Q: One site on this target has a single aromatic residue, a tyrosine, sitting among leucines, valines and alanines near a few charged side chains. What is the protein, and what is the starting point?

A: It is the zinc-dependent sulfurtransferase SufU, possibly just one domain of it, a protein that helps build iron-sulfur clusters. The binder is a 66-residue helical minibinder. Everything said here about structure and binding is computed, not measured.

Q: Here are both sequences, each numbered from its first residue.
Target: MNDLRDLYQEVLLDHSKRPRNFGVLADADHQAVGHNPLCGDKVVVYLRMDGDRIADIRFQGQGCAVSQASASMMTESVKGKTRAEAEALFKRFHELLTGTAGPETVSELGKLAIFAGVRKYPVRVKCATLAWHTLHAALARKAETVSTE
Starting binder, the first baseline: SERRQKYLDAMLDAYMMLLRESGRDNFSDEEYLEFLTKTAKKNLSDIFTDEEIEERAKYFIEKMNQ

Co-folded model of the target and the binder:
Amino acid sequence: MNDLRDLYQEVLLDHSKRPRNFGVLADADHQAVGHNPLCGDKVVVYLRMDGDRIADIRFQGQGCAVSQASASMMTESVKGKTRAEAEALFKRFHELLTGTAGPETVSELGKLAIFAGVRKYPVRVKCATLAWHTLHAALARKAETVSTE
Amino acid sequence: SERRQKYLDAMLDAYMMLLRESGRDNFSDEEYLEFLTKTAKKNLSDIFTDEEIEERAKYFIEKMNQ
């Protein structure tokens, strides 16, 4: 079944073909790279922090439409939020993907609710969460140098 | 347009899927309609009018019974 293309295609294609906040952030003070070894997806998240707030966020990457759309929508959802607010939203998004979402989670997710259809396909769940795990890593203010050996 | 309608249908389907999984599968059609309409108006009013949402939610619930 080409299921994600049949029902959710319009939203996913919009964000994968016209990603929001795509590109390098030249003045980023945090970044992280995420890889999904199952499908080869790669996402880089760049942050500029203003105190505890995400003042700006960009991403780059390549991979399936689900990972690109998730990254695009993640950046829209967390720009301007505090670390705590961004982590809370990620928790709700994870609840959506694992089938543990309650009614409050539905209301809080807004347009991210579109990813409810991804749960049927465990491989795609990894695609959908990649950008969010990468954001979590970027927020941790890692001093490490990213190495691609 | 067909693209706009597909977008709205996808969102309504996602909201319904999540509602049913939260243990609300014993709602009447009117209760489902109320939930879908309220949720869609809250989250999609930047894209769709109240009238578009109301009309499409009613159709969606009607189709669900087939």
């Amino acid at each position: 079944m080409n299921d994600l293309r049949d029902l959710y295609q319009e939203v996913l294609l919009d964000h994968s073909k016209r990603p929001r906040n795509f590109g390098v952030l030249a003045d980023a003070d945090h970044q992280a790279v995420g890889h999904n070894p199952l499908c080869g997806d790669k996402v880089v998240v760049y942050l500029r922090m203003d105190g505890d707030r995400i003042a700006d966020i960009r991403f780059q990457g390549q991979g399936c439409a689900v990972s690109q759309a998730s990254a695009s929508m993640m950046t829209e959802s967390v720009k301007g939020k505090t670390r705590a607010e961004a982590e809370a939203l990620f928790k709700r998004f994870h609840e959506l993907l694992t089938g543990t979402a309650g009614p409050e989670t539905v209301s809080e997710l807004g347009k991210l609710a579109i990813f409810a259809g991804v749960r049927k396909y465990p491989v795609r769940v990894k695609c959908a969460t990649l950008a969010w795990h990468t954001l979590h890593a970027a927020l941790a203010r890692k001093a490490e140098t990213v190495s691609t050996e | 347009s067909e693209r706009r309608q597909k977008y709205l249908d996808a969102m309504l389907d996602a909201y319904m899927m999540l509602l049913r999984e939260s243990g609300r599968d014993n709602f009447s059609d009117e209760e489902y309609l109320e939930f879908l309409t309220k949720t869609a108006k809250k989250n999609l009013s930047d894209i769709f009018t109240d009238e578009e949402i109301e009309e499409r939610a009613k159709y969606f619930i009607e189709k669900m019974n087939q």
The tyrosine is the target's Y8. Start with L18K, in the binder's first helix. Does it leave binding unchanged?

A: No, predicted binding goes down, so the baseline stays. The edit swaps a greasy side chain for a charged one, but the model gives no reliable placement for the binder before or after. No contacts are available to explain the drop.

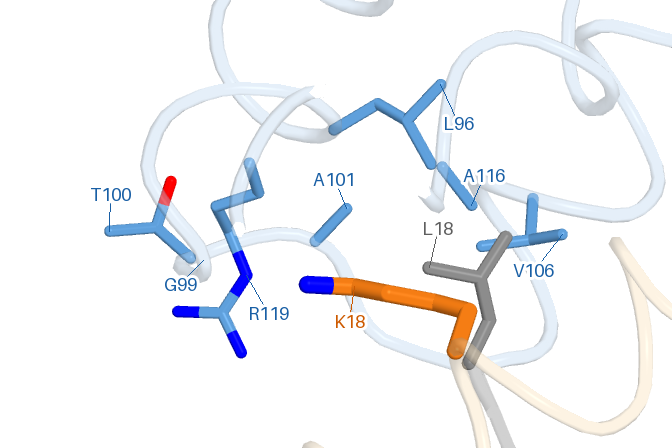
Close-up of L18K, with the old side chain in gray, the new one in orange and target residues in blue, among them L96, V106 and A116. In every panel, a dashed line is a polar contact in that particular model; a bond that most other predictions lack is treated as absent in the text.

Q: Next, Y7P+I47D: Y7 is in the first helix, I47 in a later loop. Real talk, is this pair bad news for binding?

A: No, it's neutral news: predicted binding is about the same, and the baseline is kept. Proline usually disturbs a helix, yet no penalty shows. With neither binder placed reliably, that is weak evidence that the positions tolerate change.

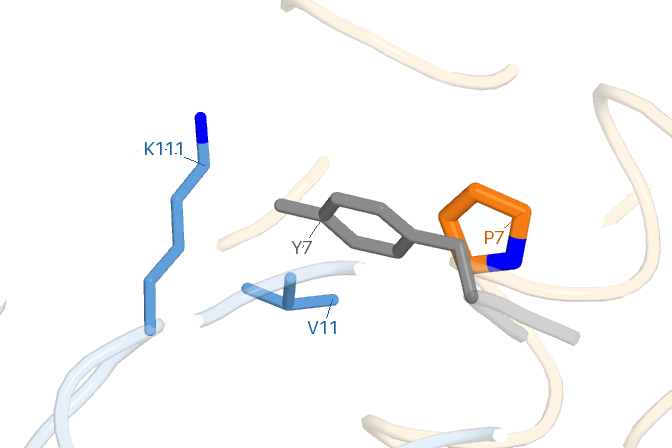
Close-up of Y7P, with the target's V11 and K111.

Q: M11I+A14W changes two first-helix positions, reshaping one greasy side chain and greatly enlarging a small one. Does this mutant outperform the baseline at binding?

A: No, it underperforms in the prediction, and the baseline stands. Neither residue has a trustworthy position before or after, so the contacts cannot say which edit hurts, or why.

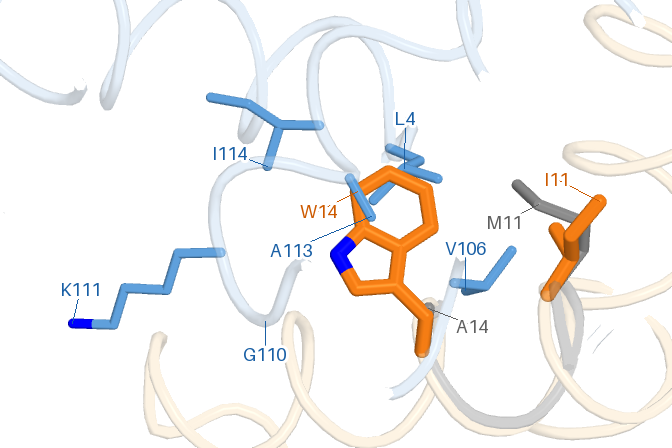
Close-up of A14W and M11I, with the old binder laid onto the new pose and target residues including V106, K111, A113 and I114.

Q: I only have budget for mutants that improve binding. Does Y15W+R24Y qualify? Y15 is in the first helix, R24 in the loop after it.

A: It qualifies; predicted binding goes up by a large margin, and both edits carry forward into the new baseline. The interface now has a dependable model. W15 rests against the target's V106 and G110, and its side chain hydrogen-bonds to the backbone of G110. Y24 lies against the target's G102 and P103. Two aromatic side chains plausibly suit this greasy surface, but the edits came together, so neither can claim the gain.

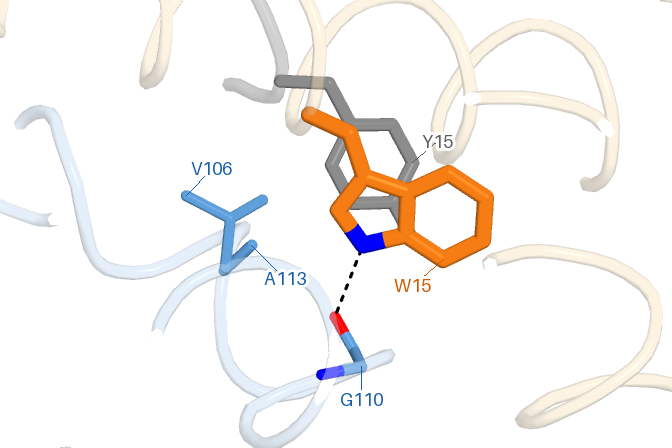
Close-up of Y15W, with the target's V106, G110 and A113.

Q: From that baseline, does M11I+F35I leave binding unchanged? M11 is in the first helix, F35 in the second.

A: No, predicted binding goes down, and steeply, so the baseline stays. There, M11 sits against the target's K111 and I114, while F35 covers P103 and V106. The mutant has no dependable pose. Isoleucine is still greasy but shaped differently, and F35I also gives up an aromatic ring, which may matter. The pair cannot be separated.

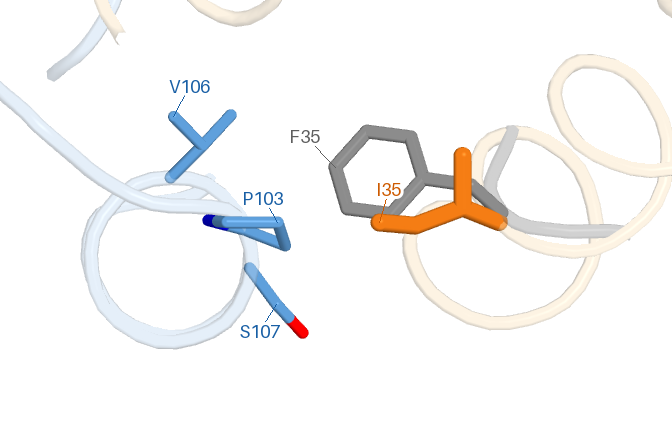
Close-up of F35I, with the mutant laid onto the earlier pose beside the target's P103, V106 and S107.

Q: L19A+S22T is next, both toward the end of the first helix. Real talk, is it bad news for binding?

A: Yes, binding suffers in the prediction, and the baseline is unchanged. L19 leans on the target's P103, and A19 has no lasting contact. S22 touches T100 and A101 and hydrogen-bonds to A101's backbone; T22 touches A101 and G102 without that bond. Other binder contacts go too: Y24 with G102, F35 with P103, and N43 with the backbone of S107. Alanine is probably too short to fill leucine's place, though S22T may share the blame.

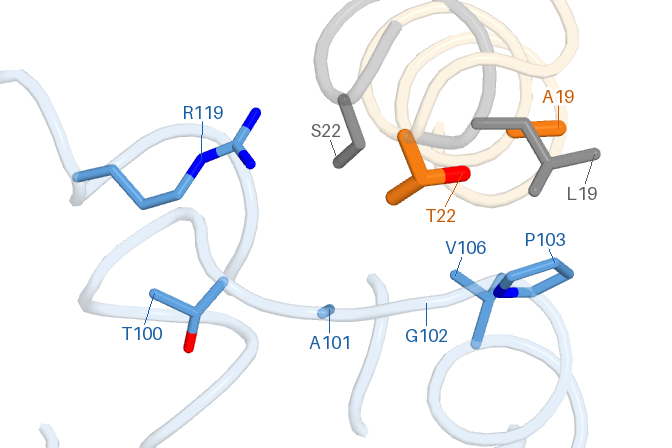
Close-up of S22T and L19A, with target residues including A101, G102, P103 and V106.

Q: Does E21K+S22T outperform the baseline? It reverses a charge near the end of the first helix and again adds a methyl group at S22.

A: No, it underperforms badly in the prediction, and the baseline holds. E21 forms a salt bridge with the target's R119. Lysine would put positive beside positive, a likely reason for trouble. The mutant has no reliable pose, however, and S22T is present as well, so the charge reversal isn't isolated.

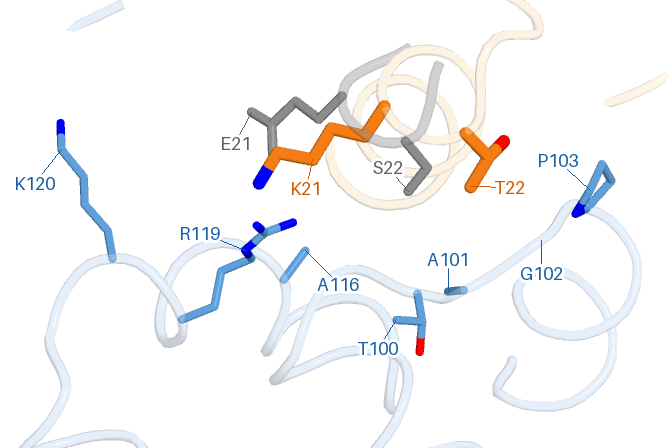
Close-up of S22T and E21K, with target residues including A101, R119 and K120.

Q: Now a single edit, F27W, in the loop between the first two helices. Does it qualify for a budget reserved for improvements?

A: It qualifies; predicted binding goes up, and W27 joins the baseline. F27 only grazes the target's P103, whereas W27 rests firmly against it. The larger aromatic surface probably makes better use of that proline. Because nothing else changed, the gain belongs to this edit.

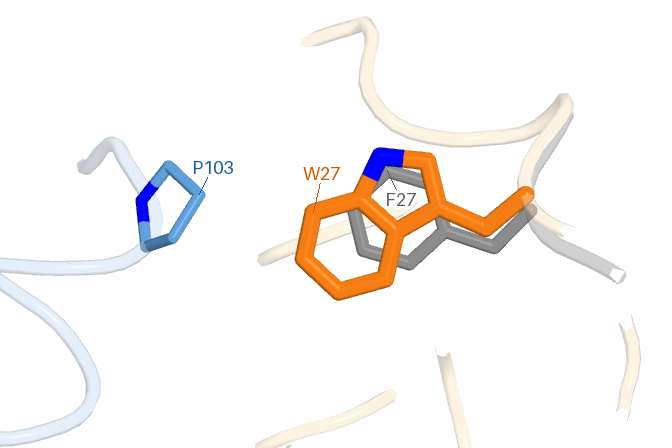
Close-up of F27W, with the target's P103.

Q: Does K6E+D13E+W15F+F35N leave binding unchanged? The first three are in the first helix, the last in the second.

A: No, predicted binding goes down sharply, and the baseline stays. It loses its reliable pose, and with it K6 against the target's L7, D13 against L4 with a hydrogen bond to Y8, W15 at V106 and G110, and F35 over P103, V106 and S107. Putting polar asparagine where F35 meets greasy residues is a plausible problem, but four edits share the result.

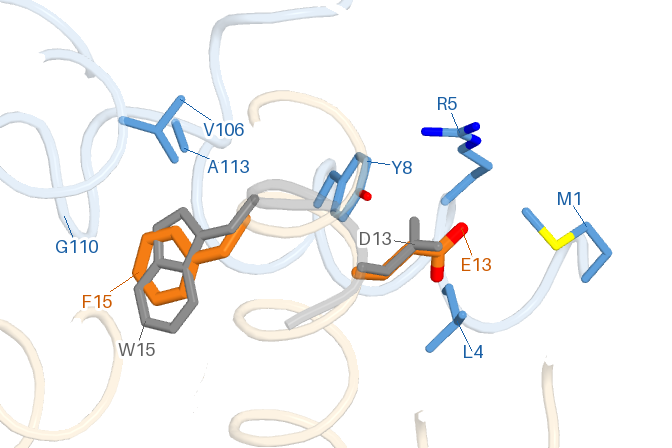
Close-up of W15F and D13E, with the mutant laid onto the earlier pose beside target residues including L4, Y8, V106 and G110.

Q: Real talk, is D13F+M17N+E21D+F35M bad news for binding? Only F35 is in the second helix; the others are in the first.

A: Yes, binding suffers heavily in the prediction, and the baseline is retained. Some contacts survive: D21 keeps the salt bridge with the target's R119, and M35 still covers P103, V106 and S107. F13 stays against L4 but loses the hydrogen bond to Y8, and N17 loses M17's contact with Y8. Less favorable contact around that tyrosine may contribute, though no single edit can be blamed.

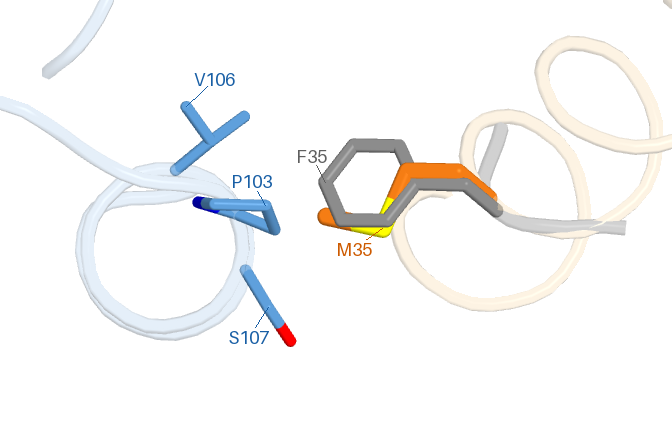
Close-up of F35M, with the target's P103, V106 and S107.

Q: Does Q5E+K6R+L18T+I47E outperform the baseline? Three edits are in the first helix, and I47E is in the loop after the second.

A: Yes, it outperforms by a large predicted margin, and all four edits carry forward. R6 forms a salt bridge with the target's E10, and E47 forms one with K111, where I47 only brushed past. T18 keeps L96 and V106 but gives up L18's contacts with A113 and A116. E5, like Q5, has no lasting contact. The new opposite-charge pairs are a reasonable explanation, but the edits' shares are unknown.

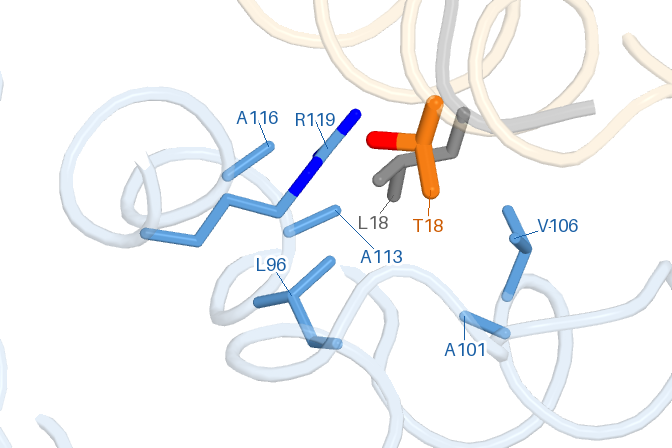
Close-up of L18T, with target residues including L96, V106, A113 and A116.

Q: Does D9W+K42R+L44Q+E47M qualify as an improvement? It spans the first helix, the second helix and the loop beyond.

A: It doesn't; predicted binding goes down a long way, and the baseline stays. W9 grazes the target's L7 much as D9 does. R42 trades K42's salt bridge with E108 for one with E104 and gains contact with S107. Q44 loses L44's hold on K111, and M47 loses E47's salt bridge there. Losing charge pairing at K111 may be costly, but the bundle doesn't prove it.

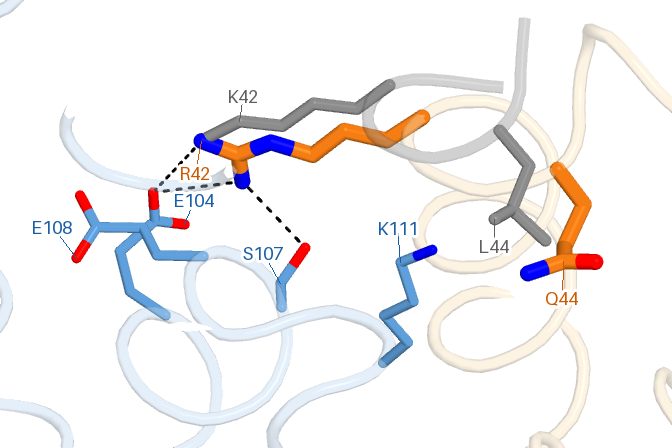
Close-up of K42R and L44Q, with the target's E104, S107, E108 and K111.

Q: Does E2T+A10L+L12F+S22N leave binding unchanged? E2 is in the leading loop, the rest in the first helix.

A: No, predicted binding goes up, and these four edits enter the baseline. L10 touches the target's L7 and also Y8, which A10 doesn't reach. N22 gains contact with G99 and keeps the hydrogen bond to A101's backbone, though S22's bond to G99's backbone goes. T2 and F12 make no lasting contact. Salt bridges from R6 to E10 and from D13 to the target's R5 disappear, so the gain isn't simply more contacts. Leucine's extra greasy surface may help, without being isolated.

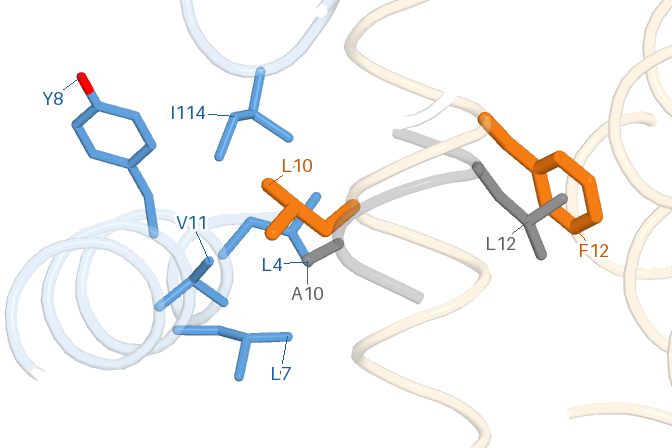
Close-up of A10L and L12F, with target residues including L7, Y8, V11 and I114.

Q: Real talk, is L19A+N43D bad news for binding? L19 is in the first helix, N43 in the second.

A: Yes, binding suffers severely in the prediction, and the baseline remains. L19 covers the target's P103 and V106. N43 hydrogen-bonds to S107's backbone and touches G110. The mutant has no reliable pose. A short alanine and a newly charged aspartate are both plausible problems, and the pair leaves them tangled.

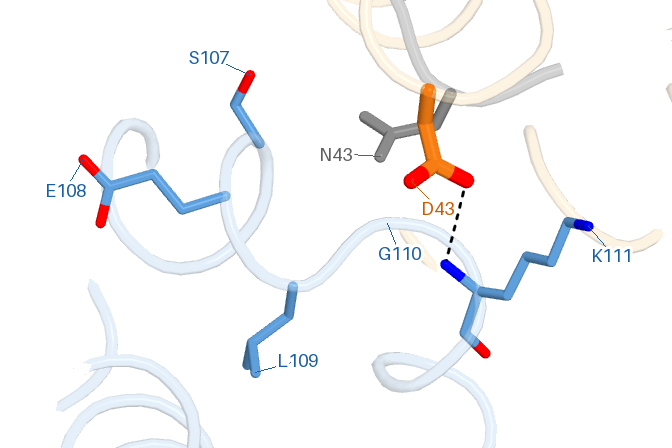
Close-up of N43D, with target residues including S107, E108 and G110.

Q: Does D9E+T18I+F35H+K42E outperform the baseline? Two edits are in each of the first two helices.

A: No, it underperforms by a wide predicted margin, and the baseline holds. I18 actually adds contacts with the target's A113 and A116. H35 keeps P103, with a hydrogen bond to its backbone, but drops V106 and S107. E42 swaps the salt bridge with E108 for a hydrogen bond to S107, placing negative near negative, a likely weakness. E9 changes little. The four effects can't be divided.

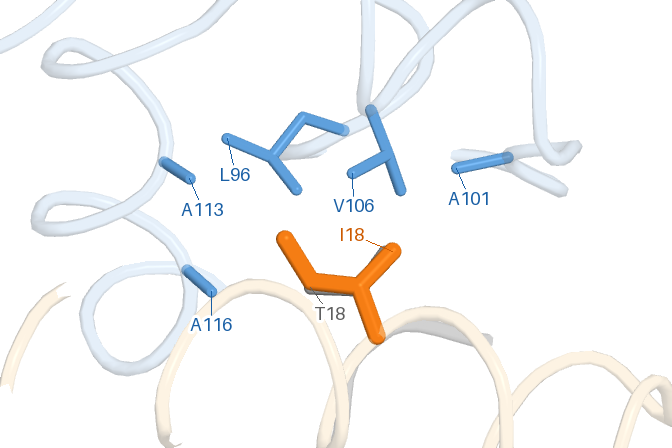
Close-up of T18I, with target residues including L96, V106, A113 and A116.

Q: Does S1K+A14F+Y24W+K42L qualify? It touches the leading loop, the first helix, the loop after it and the second helix.

A: It doesn't; predicted binding goes down greatly, and the baseline is kept. F14 reaches the target's Y8 and I114 as well as A113, and W24 keeps Y24's contacts with G102 and P103. K1 finds no lasting contact. L42 loses the salt bridge with E108, and T18 loses L96. Giving up a charge pair may outweigh the added greasy contact, but that is only an inference from a bundle.

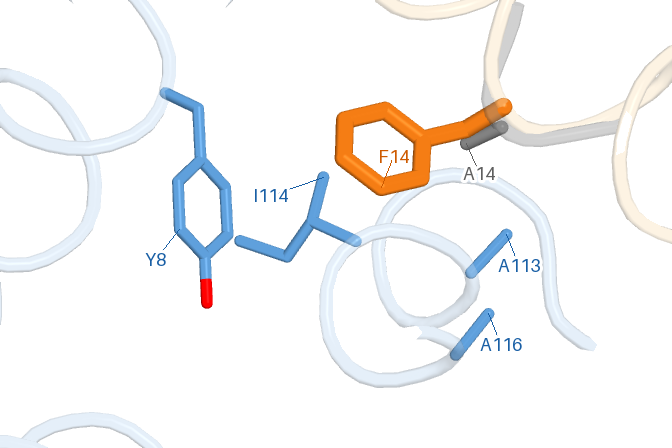
Close-up of A14F, with the target's Y8, A113, I114 and A116.

Q: Which design ends up best?

A: The baseline that took in E2T+A10L+L12F+S22N, predicted to bind far better than the starting binder. Whether it really binds is unknown.
Best design: STRRERYLDLMFDAWMMTLRENGYDNWSDEEYLEFLTKTAKKNLSDEFTDEEIEERAKYFIEKMNQ

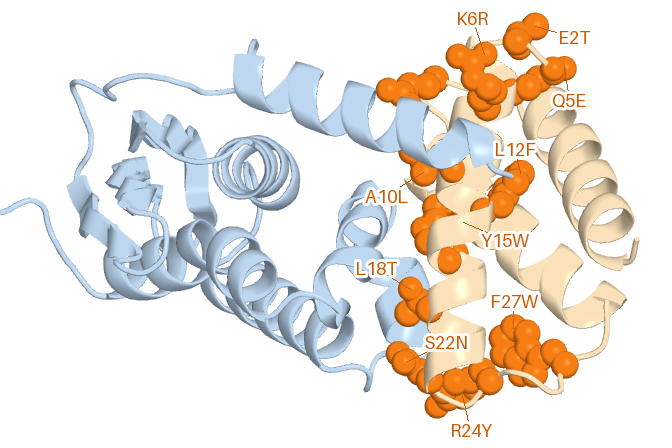
The whole final complex, with the target in pale blue, the binder in pale orange and side chains that differ from the start as orange spheres.

Q: So what does this target want from a binder?

A: The predictions favor a greasy, largely aromatic center with matched charges around it. Around the target's P103, V106 and G110, they favor W15, Y24, W27, L19 and F35. Only W27 has its benefit isolated. Every replacement tried at F35, and both uses of L19A, fell in losing mutants, always with other edits. M11 and L10 suit the greasy patch nearer Y8 and I114, with similar doubt.

For charge, the predictions favor E21 facing R119, K42 facing E108 and E47 facing K111. Avoid reversing or removing those charges, although each such loss came in a bundle. Polar N22 and N43 suit the exposed backbone at A101 and S107.

Finally, don't chase contact for its own sake. T18 arrived in a winning group, while I18 touched more of the target in a losing one. Large aromatics at A14 also appeared only in losing groups, so a small residue is the safer choice there.